The target was adenylate kinase from Candidatus Taylorbacteria.

Target sequence: MVNELWYSVHMIKPKAYVLYGRSGSGKGTQAKLLVEFLKKEIGDAGKVHYLETGKMLRAFAVAGDGYSNLLVRDVLENGGLLPEFIPIWVWATFIFERFTGEEHLVFDGVCRRLLEAPILDSALKFIKIDHPVVINLDVSNYWAKEKLLSRGRNDDNEDDISNRLQWFDENVAPTIKYFENNPDYNFLAINGEQSIVEVHSEILKKLGFNDR

Starting binder sequence: SDDDDDDDDDDIEEMAEKIRDFFKRKGQSEKALEEALAALKESGGQSIKFLRGLKESEFFKNWKKENPREADSFLNDLAKSDIFDNFLDGFFGN

A model of the two together, with the target as the first chain:
């Protein structure tokens, strides 16, 4: 008989975590901290899969000199936007190849446009992930702009930063609202305008983990 | 202030340190590392520009010619590594 303490740890049932945050929010840092926390809580690093769509696309862009490699490389090198089927191909293949029914999935850079959302929803339902978690690191455009200007000044000019922030508001924000309004999801609004440690602590608290 | 140096220099140097560690773990020569660090500086810290520059370097072109599968595997491992976990990675999360 399975002890209820095992279920209260949240680590016996597979969960999916989808992270959102505009450029400059620290989303990648928080995703990694969450992954490391989950690996430690489970005691088995093989039970946590971390998909970083950017890493997979970066590797594909330089993997060869085929027509698709060159098209993707050119788009990414110029800061452009890939058509939805490419990031969908990445995360769908990741799920299909890596998930066995026993792992926790952490998605970074997944489902950034509304057209991807019902497709992700159908995928998570098909693999029987119940009440997926959506974590939104909420920062103002002002905060994000300050962070981006201070860190990447040589390759980030103000117009490029403003365009990325506007794109987020026009495309990613409606997608976040899709999940926020969906009762099948556990939506967490996190104040991203804090220190790295404070943001991480808020995430864990809202996930139901107490800090000792 | 405690660190008023150019933030771009600090980011580039952090990336350079990670590249040194990666190249050492992979057993790469000092010349290969010198060419990689030159590609990093030319890229301005942009990951795709760095990887393209490395792919076009004399070190990598010669390696690709002699052992294309090893060279491709190295580039793939590098591209998927945590070296690019700085600010620029959020940039490619389509």
């Amino acid at each position: 008989m399975v002890n209820e303490l095992w279920y209260s740890v949240h680590m016996i049932k597979p969960k999916a975590y989808v992270l959102y945050g505009r450029s400059g929010s620290g989303k990648g840092t928080q995703a990694k901290l969450l992954v490391e926390f989950l690996k430690k809580e489970i005691g088995d690093a093989g039970k946590v899969h971390y998909l970083e769509t950017g890493k997979m696309l970066r590797a594909f862009a330089v993997a060869g000199d085929g027509y698709s490699n060159l098209l993707v490389r050119d788009v990414l090198e110029n800061g452009g936007l890939l058509p939805e089927f490419i990031p969908i191909w990445v995360w769908a293949t990741f799920i299909f190849e890596r998930f066995t029914g026993e792992e926790h999935l952490v998605f970074d850079g997944v489902c950034r446009r509304l057209l991807e959302a019902p497709i992700l929803d159908s995928a998570l339902k098909f693999i029987k992930i119940d009440h997926p978690v959506v974590i939104n690191l909420d920062v103002s455009n002002y905060w994000a702009k300050e962070k981006l200007l201070s860190r990447g000044r040589n390759d980030d000019n103000e117009d490029d930063i403003s365009n990325r922030l506007q794109w987020f508001d026009e495309n990613v924000a409606p997608t976040i609202k899709y999940f926020e309004n969906n009762p099948d999801y556990n939506f967490l609004a996190i104040n991203g305008e804090q220190s790295i440690v404070e943001v991480h602590s808020e995430i864990l608290k809202k996930l139901g983990f107490n800090d000792r | 202030s405690d660190d008023d140096d150019d933030d771009d220099d600090d980011d580039i140097e952090e990336m350079a340190e990670k590249i040194r560690d990666f190249f050492k773990r992979k057993g790469q020569s000092e010349k290969a590392l010198e060419e990689a660090l030159a590609a990093l500086k030319e890229s301005g810290g942009q990951s795709i520009k760095f990887l393209r520059g490395l792919k076009e370097s004399e070190f990598f072109k010669n390696w690709k010619k002699e052992n294309p599968r090893e060279a491709d595997s190295f580039l793939n491992d590098l591209a998927k590594s945590d070296i690019f976990d700085n600010f620029l990675d959020g940039f490619f999360g389509n």

All structures and binding outcomes described here were computed by a structure prediction model, and none was measured experimentally.

The first mutant carried F92Y, at a binder loop residue that had rested against target L76. According to the prediction, it bound better than the starting design. Y92 lay against target R164 and W167, and its backbone formed a hydrogen bond with R112. Tyrosine keeps the aromatic ring and adds a hydroxyl, which may have suited these partly polar surroundings. F92Y was carried forward.

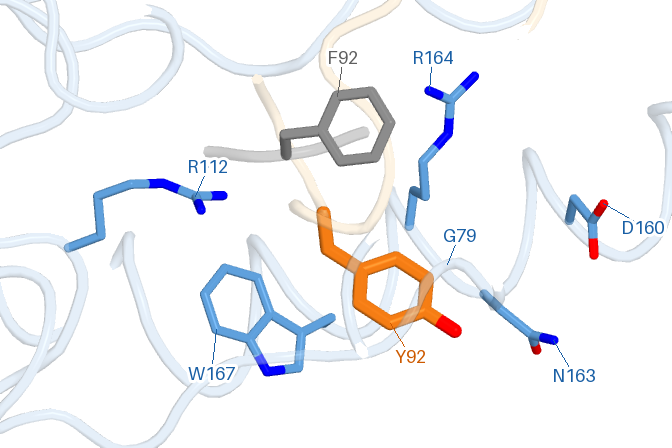
F92Y near target R112, R164 and W167, with the old binder laid onto the new pose (old side chain gray, new one orange, target residues blue). In every panel, a dashed line is a polar contact in that particular model; some don't hold up in repeat predictions, and the text doesn't count them.

L51S replaced a leucine in binder helix 3 that had contacted target R58 and V62. The result was a large predicted loss of affinity. The model could not place this mutant reliably, but serine is probably too small and polar to cover valine and the aliphatic stem of arginine.

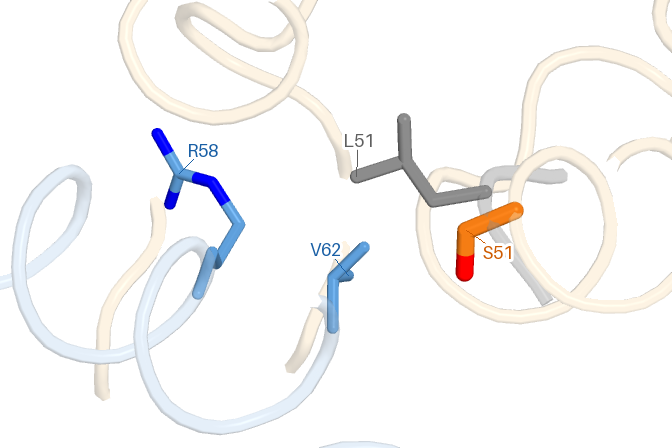
L51S with target R58 and V62.

In binder helix 5, K80A shortened a lysine that had lain across target M56 and A59. This mutation was expected to weaken binding. A80 only grazed target K55, suggesting that the long hydrocarbon portion of the lysine had provided useful nonpolar contact.

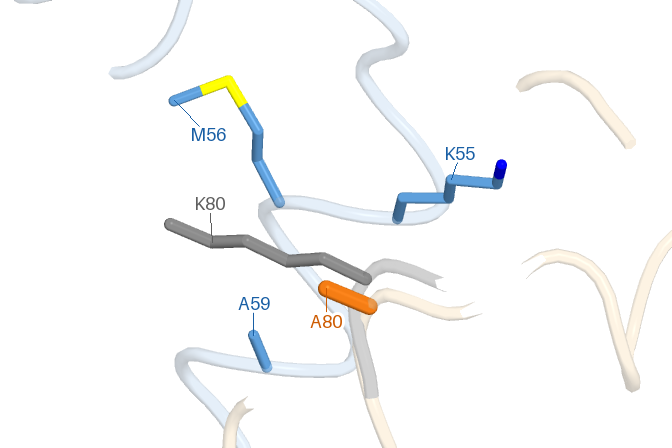
K80A with target K55, M56 and A59.

S81Y changed a binder loop serine that had only brushed target K55 and R58. The mutant was predicted to bind worse than the best design so far. The ring made no closer contact than the serine had, while binder K80 gained a backbone hydrogen bond to target K55. These contacts did not explain the loss.

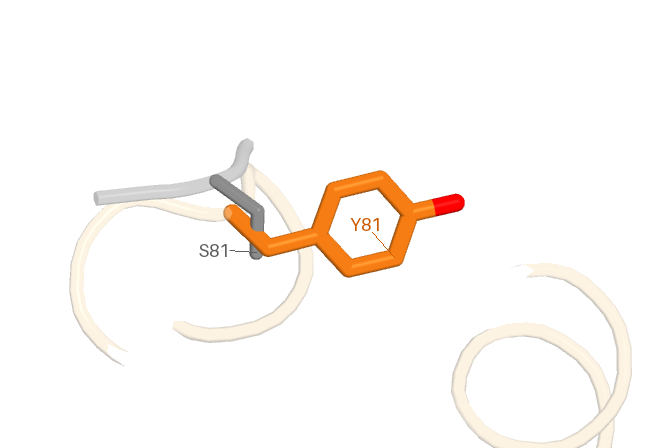
S81Y, with no target residue close enough to be drawn.

K55L altered a helix 3 lysine of the binder that had formed a salt bridge with target D65 and a hydrogen bond to the V62 backbone, while sitting near the like-charged R73. Predicted affinity stayed about level, and the mutation was not kept. L55 settled against V62 and the pose shifted. Binder Q46, K80 and G90 gained interactions, while binder D85 lost its salt bridge to target K55. Nonpolar contact and relief of repulsion may have offset the lost polar bonds.

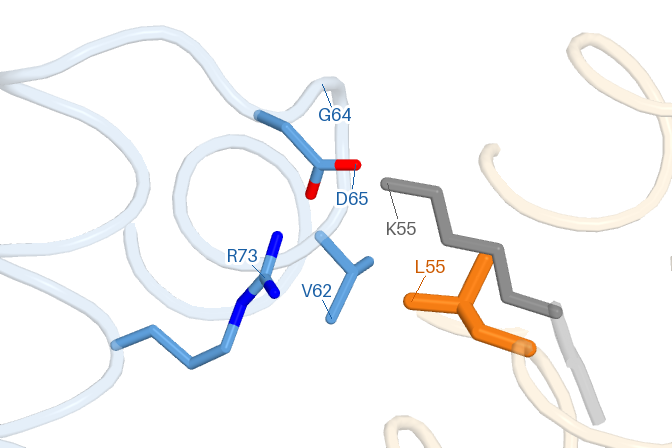
K55L with target V62, G64, D65 and R73.

L88Y was made at a binder loop position that had no consistent contact with the target. It was expected to improve binding. Y88 reached target R153, N154 and D155, and the pose shifted. Binder F87 gained a backbone hydrogen bond to R153, Q46 met E77 and I48 met R73, although D85 lost its salt bridge to target K55. A ring with a polar edge plausibly suited this polar target loop. L88Y was retained alongside F92Y.

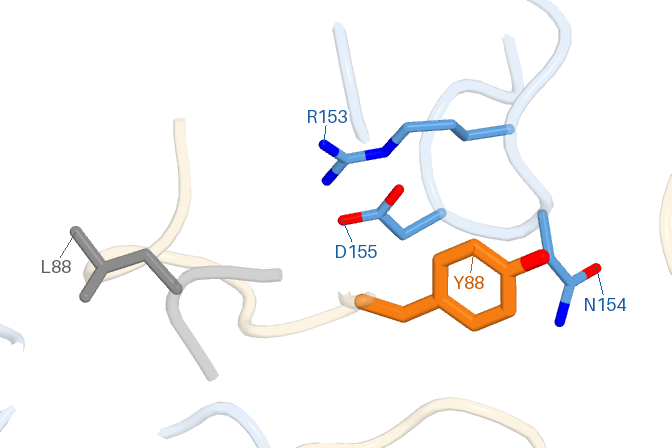
L88Y with target R153, N154 and D155, the old binder laid onto the new pose.

N76L replaced an asparagine in binder helix 5 that had made only glancing contact with target A59. According to the prediction, the mutant bound much like the best design so far, which stayed in place. The leucine contacted target A59 and A63, but binder N94 lost its backbone hydrogen bond to R151. Any benefit from covering the alanines was apparently small or cancelled.

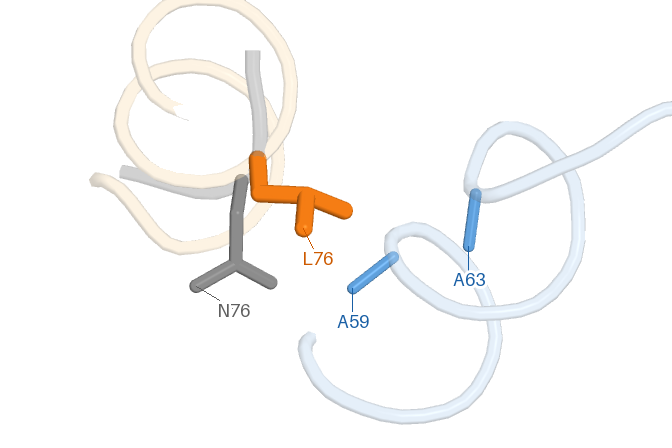
N76L with target A59 and A63.

F84Y added a hydroxyl to a binder loop ring that had leaned on target R58. Computed affinity was essentially unchanged, and the mutation was not adopted. Y84 kept the same contact, so the hydroxyl seemed to contribute little.

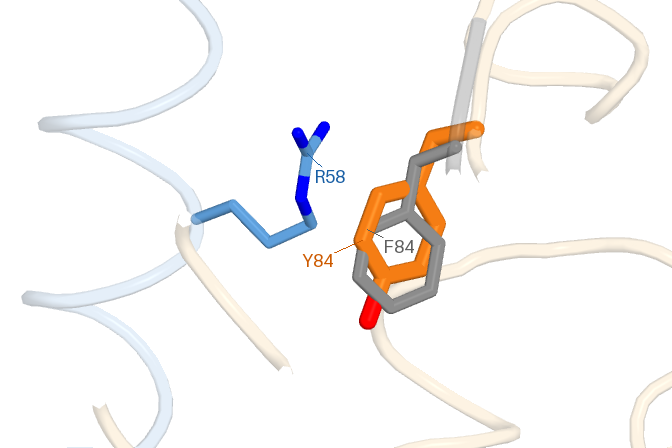
F84Y with target R58.

Y88H exchanged the binder tyrosine that had spanned target R153, N154 and D155. It was expected to leave binding about as it was, and tyrosine remained. H88 retained contact only with D155, which suggested that a smaller polar ring could suffice without covering the whole stretch.

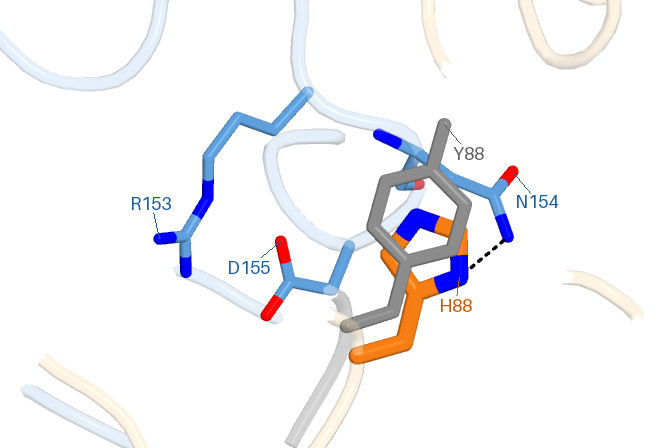
Y88H with target R153, N154 and D155.

D85V removed a binder loop aspartate that had formed a salt bridge with target K32 and a backbone hydrogen bond with R153, close to the like-charged E52. The mutant was predicted to bind far worse than the best design so far. It adopted a different pose, with V85 against target M56. The charge pairing may have helped position the loop, and the β-branched valine may also have altered its shape.

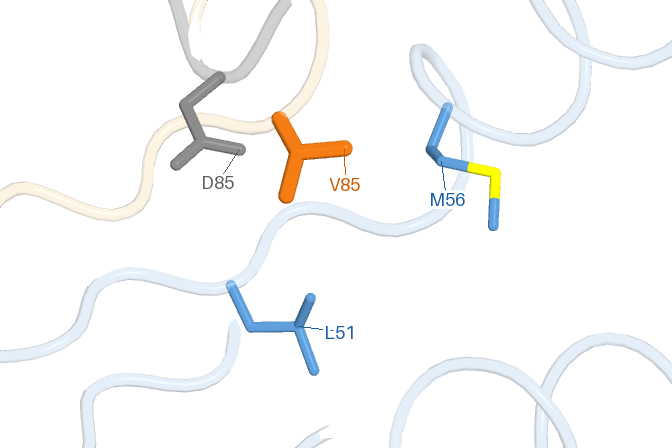
D85V with the target's L51 and M56, the old binder laid onto the new pose.

F84L replaced the binder ring beside target R58 with an aliphatic side chain. The predicted affinity was comparable, and F84 stayed. L84 still contacted R58. Elsewhere, binder S81 gained a backbone hydrogen bond to R58, D85 regained its salt bridge to target K55, and F91 met G79. Position 84 appeared to need nonpolar bulk more than aromaticity.

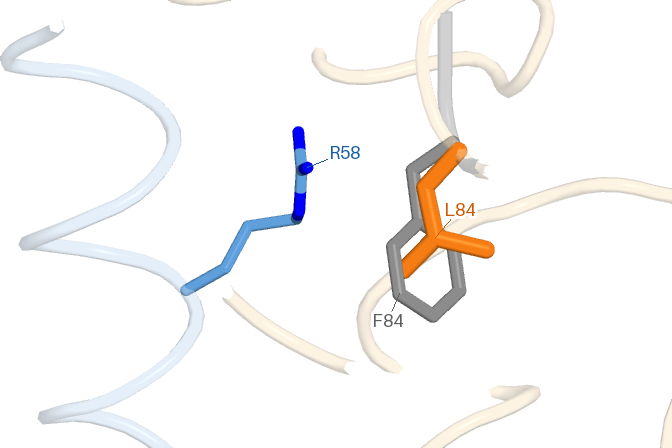
F84L with target R58.

A79F enlarged an alanine in binder helix 5 that had sat against target R58 and A59, with a backbone hydrogen bond to R58. It was expected to weaken binding greatly. No dependable pose emerged. The likeliest explanation was that the helix approached the target too closely to accommodate a ring.

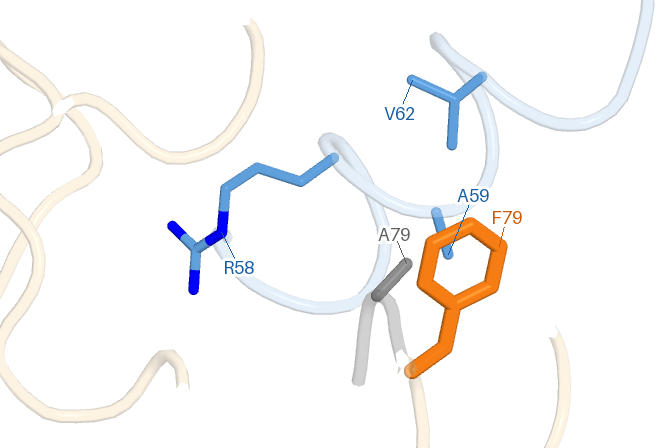
A79F with target R58, A59 and V62.

D8H changed an aspartate in binder helix 1 that had just skimmed target N154. According to the prediction, the mutant bound about as well as the best design so far, and it was not carried forward. H8 made fuller contact with N154, and binder D11 reached R153, but these apparently peripheral contacts seemed to add little.

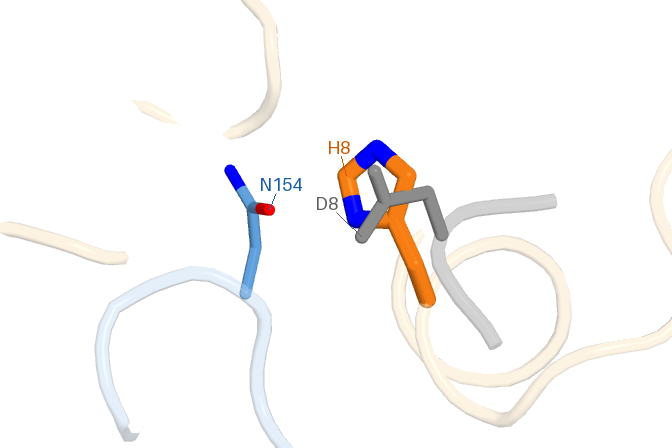
D8H with target N154.

I48A truncated an isoleucine in binder helix 3 that had nestled among target R58, R73, L76 and E77. Predicted affinity fell sharply. A48 reached only L76 and E77, and the pose shifted. Binder Q46 lost contact with E77, binder L51 with V62, and F87 lost its backbone hydrogen bond to R153. The isoleucine probably filled a hollow and thereby held neighboring contacts in register.

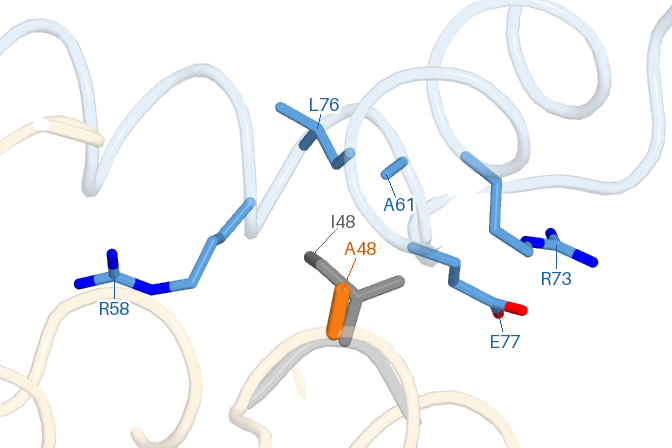
I48A with target R58, A61, R73, L76 and E77.

L51T placed threonine at the binder position where leucine had covered target R58 and V62. Binding was expected to be much weaker. As with serine, the model found no trustworthy placement. Threonine's additional methyl group apparently could not replace the reach and hydrophobicity of leucine.

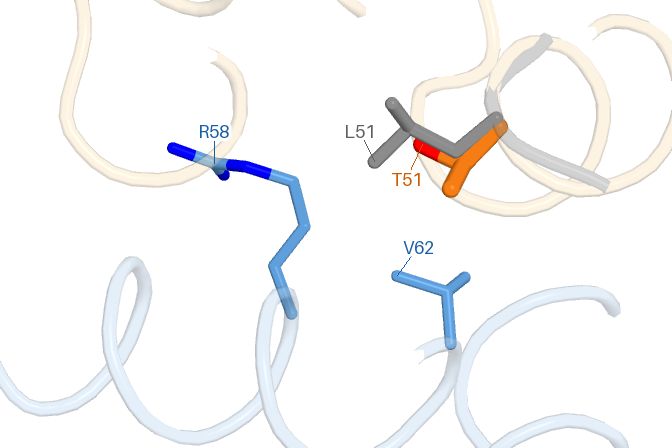
L51T with target R58 and V62, the mutant laid onto the earlier design's pose.

L51A reduced the same binder leucine, which had bridged target R58 and V62, to a methyl side chain. The mutant was predicted to bind far worse than the best design so far. A51 touched only V62, and the pose shifted. Binder I48 lost contact with R58, R52 no longer lay against E77, and A79 lost its backbone hydrogen bond to R58. New interactions by binder D11, A79 and D85 did not compensate. Nonpolar character without bulk thus seemed insufficient.

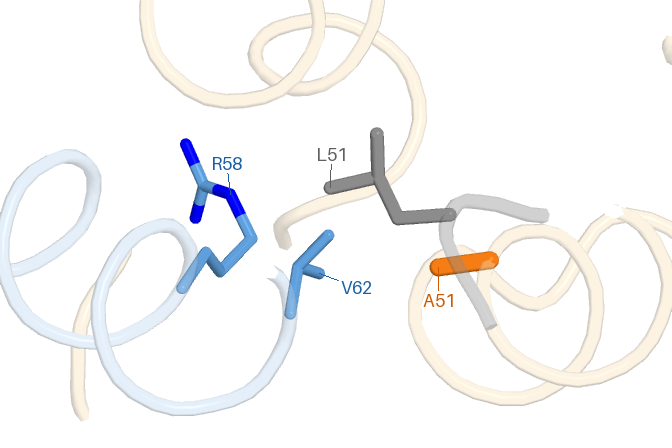
L51A with target R58 and V62.

L51Q substituted a polar side chain of similar size for the binder leucine against target R58 and V62. The computed loss of affinity was large. Q51 contacted V62 but not R58. Together, the substitutions at this position suggested that both size and hydrophobicity were required.

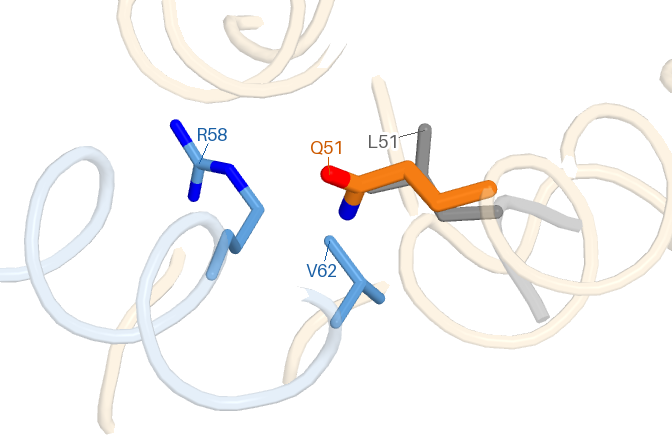
L51Q with target R58 and V62.

N76R introduced a positive charge at the binder asparagine that had lightly touched target A59. It was expected to weaken binding. R76 merely brushed target A59 and A63. Binder D11 gained contact with R153, but Y88 lost N154 and N94 lost its backbone hydrogen bond to R151. N76L had lost that bond without a clear penalty, so a poor match between arginine and the nonpolar alanines may have contributed.

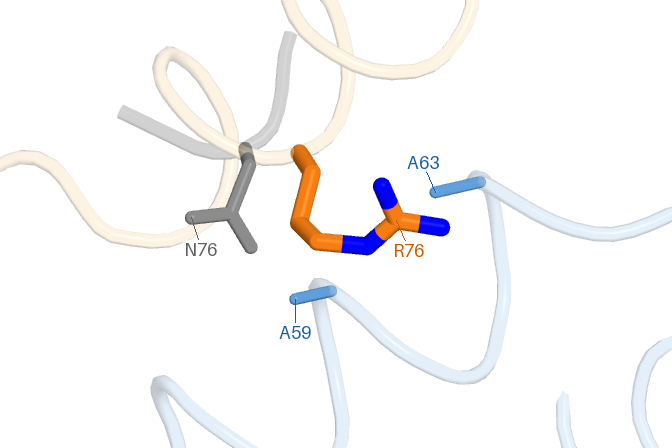
N76R with target A59 and A63.

The best design overall was F92Y/L88Y, which had a confidently modelled interface and was predicted to bind far better than the starting design. Its Y92 lay among target L57, L76, L81 and L82 and hydrogen-bonded to the L82 backbone, while binder F91 contacted W167 and R112. The partners first seen for Y92 had therefore not persisted.

Final binder sequence: SDDDDDDDDDDIEEMAEKIRDFFKRKGQSEKALEEALAALKESGGQSIKFLRGLKESEFFKNWKKENPREADSFLNDLAKSDIFDNFYDGFYGN

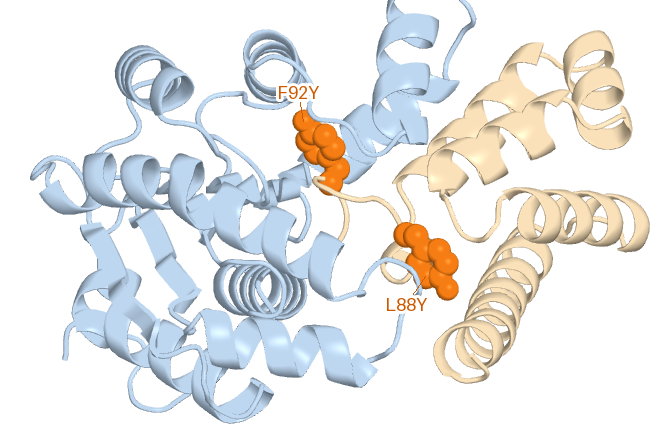
The whole final complex, with the target pale blue, the binder pale orange and the side chains that differ from the start as orange spheres.

Overall, the predictions favored a binder that covered the target surface around R58, V62, L76 and E77 with bulky aliphatic side chains at binder positions 48 and 51. They also favored a small residue at 79, a long side chain at 80 over target M56 and A59, and aspartate at 85 facing target K32. Tyrosine at 92 and a polar ring at 88 improved predicted binding, whereas position 84 accepted phenylalanine, tyrosine or leucine. Salt bridges from binder R52, D82 and D89 to target E77, K32/K55 and R58, respectively, were present at both start and finish but went untested. The substitutions to avoid, on these predictions, were small or polar residues at 51, alanine at 48 or 80, a large ring at 79 or 81, valine at 85 and arginine at 76.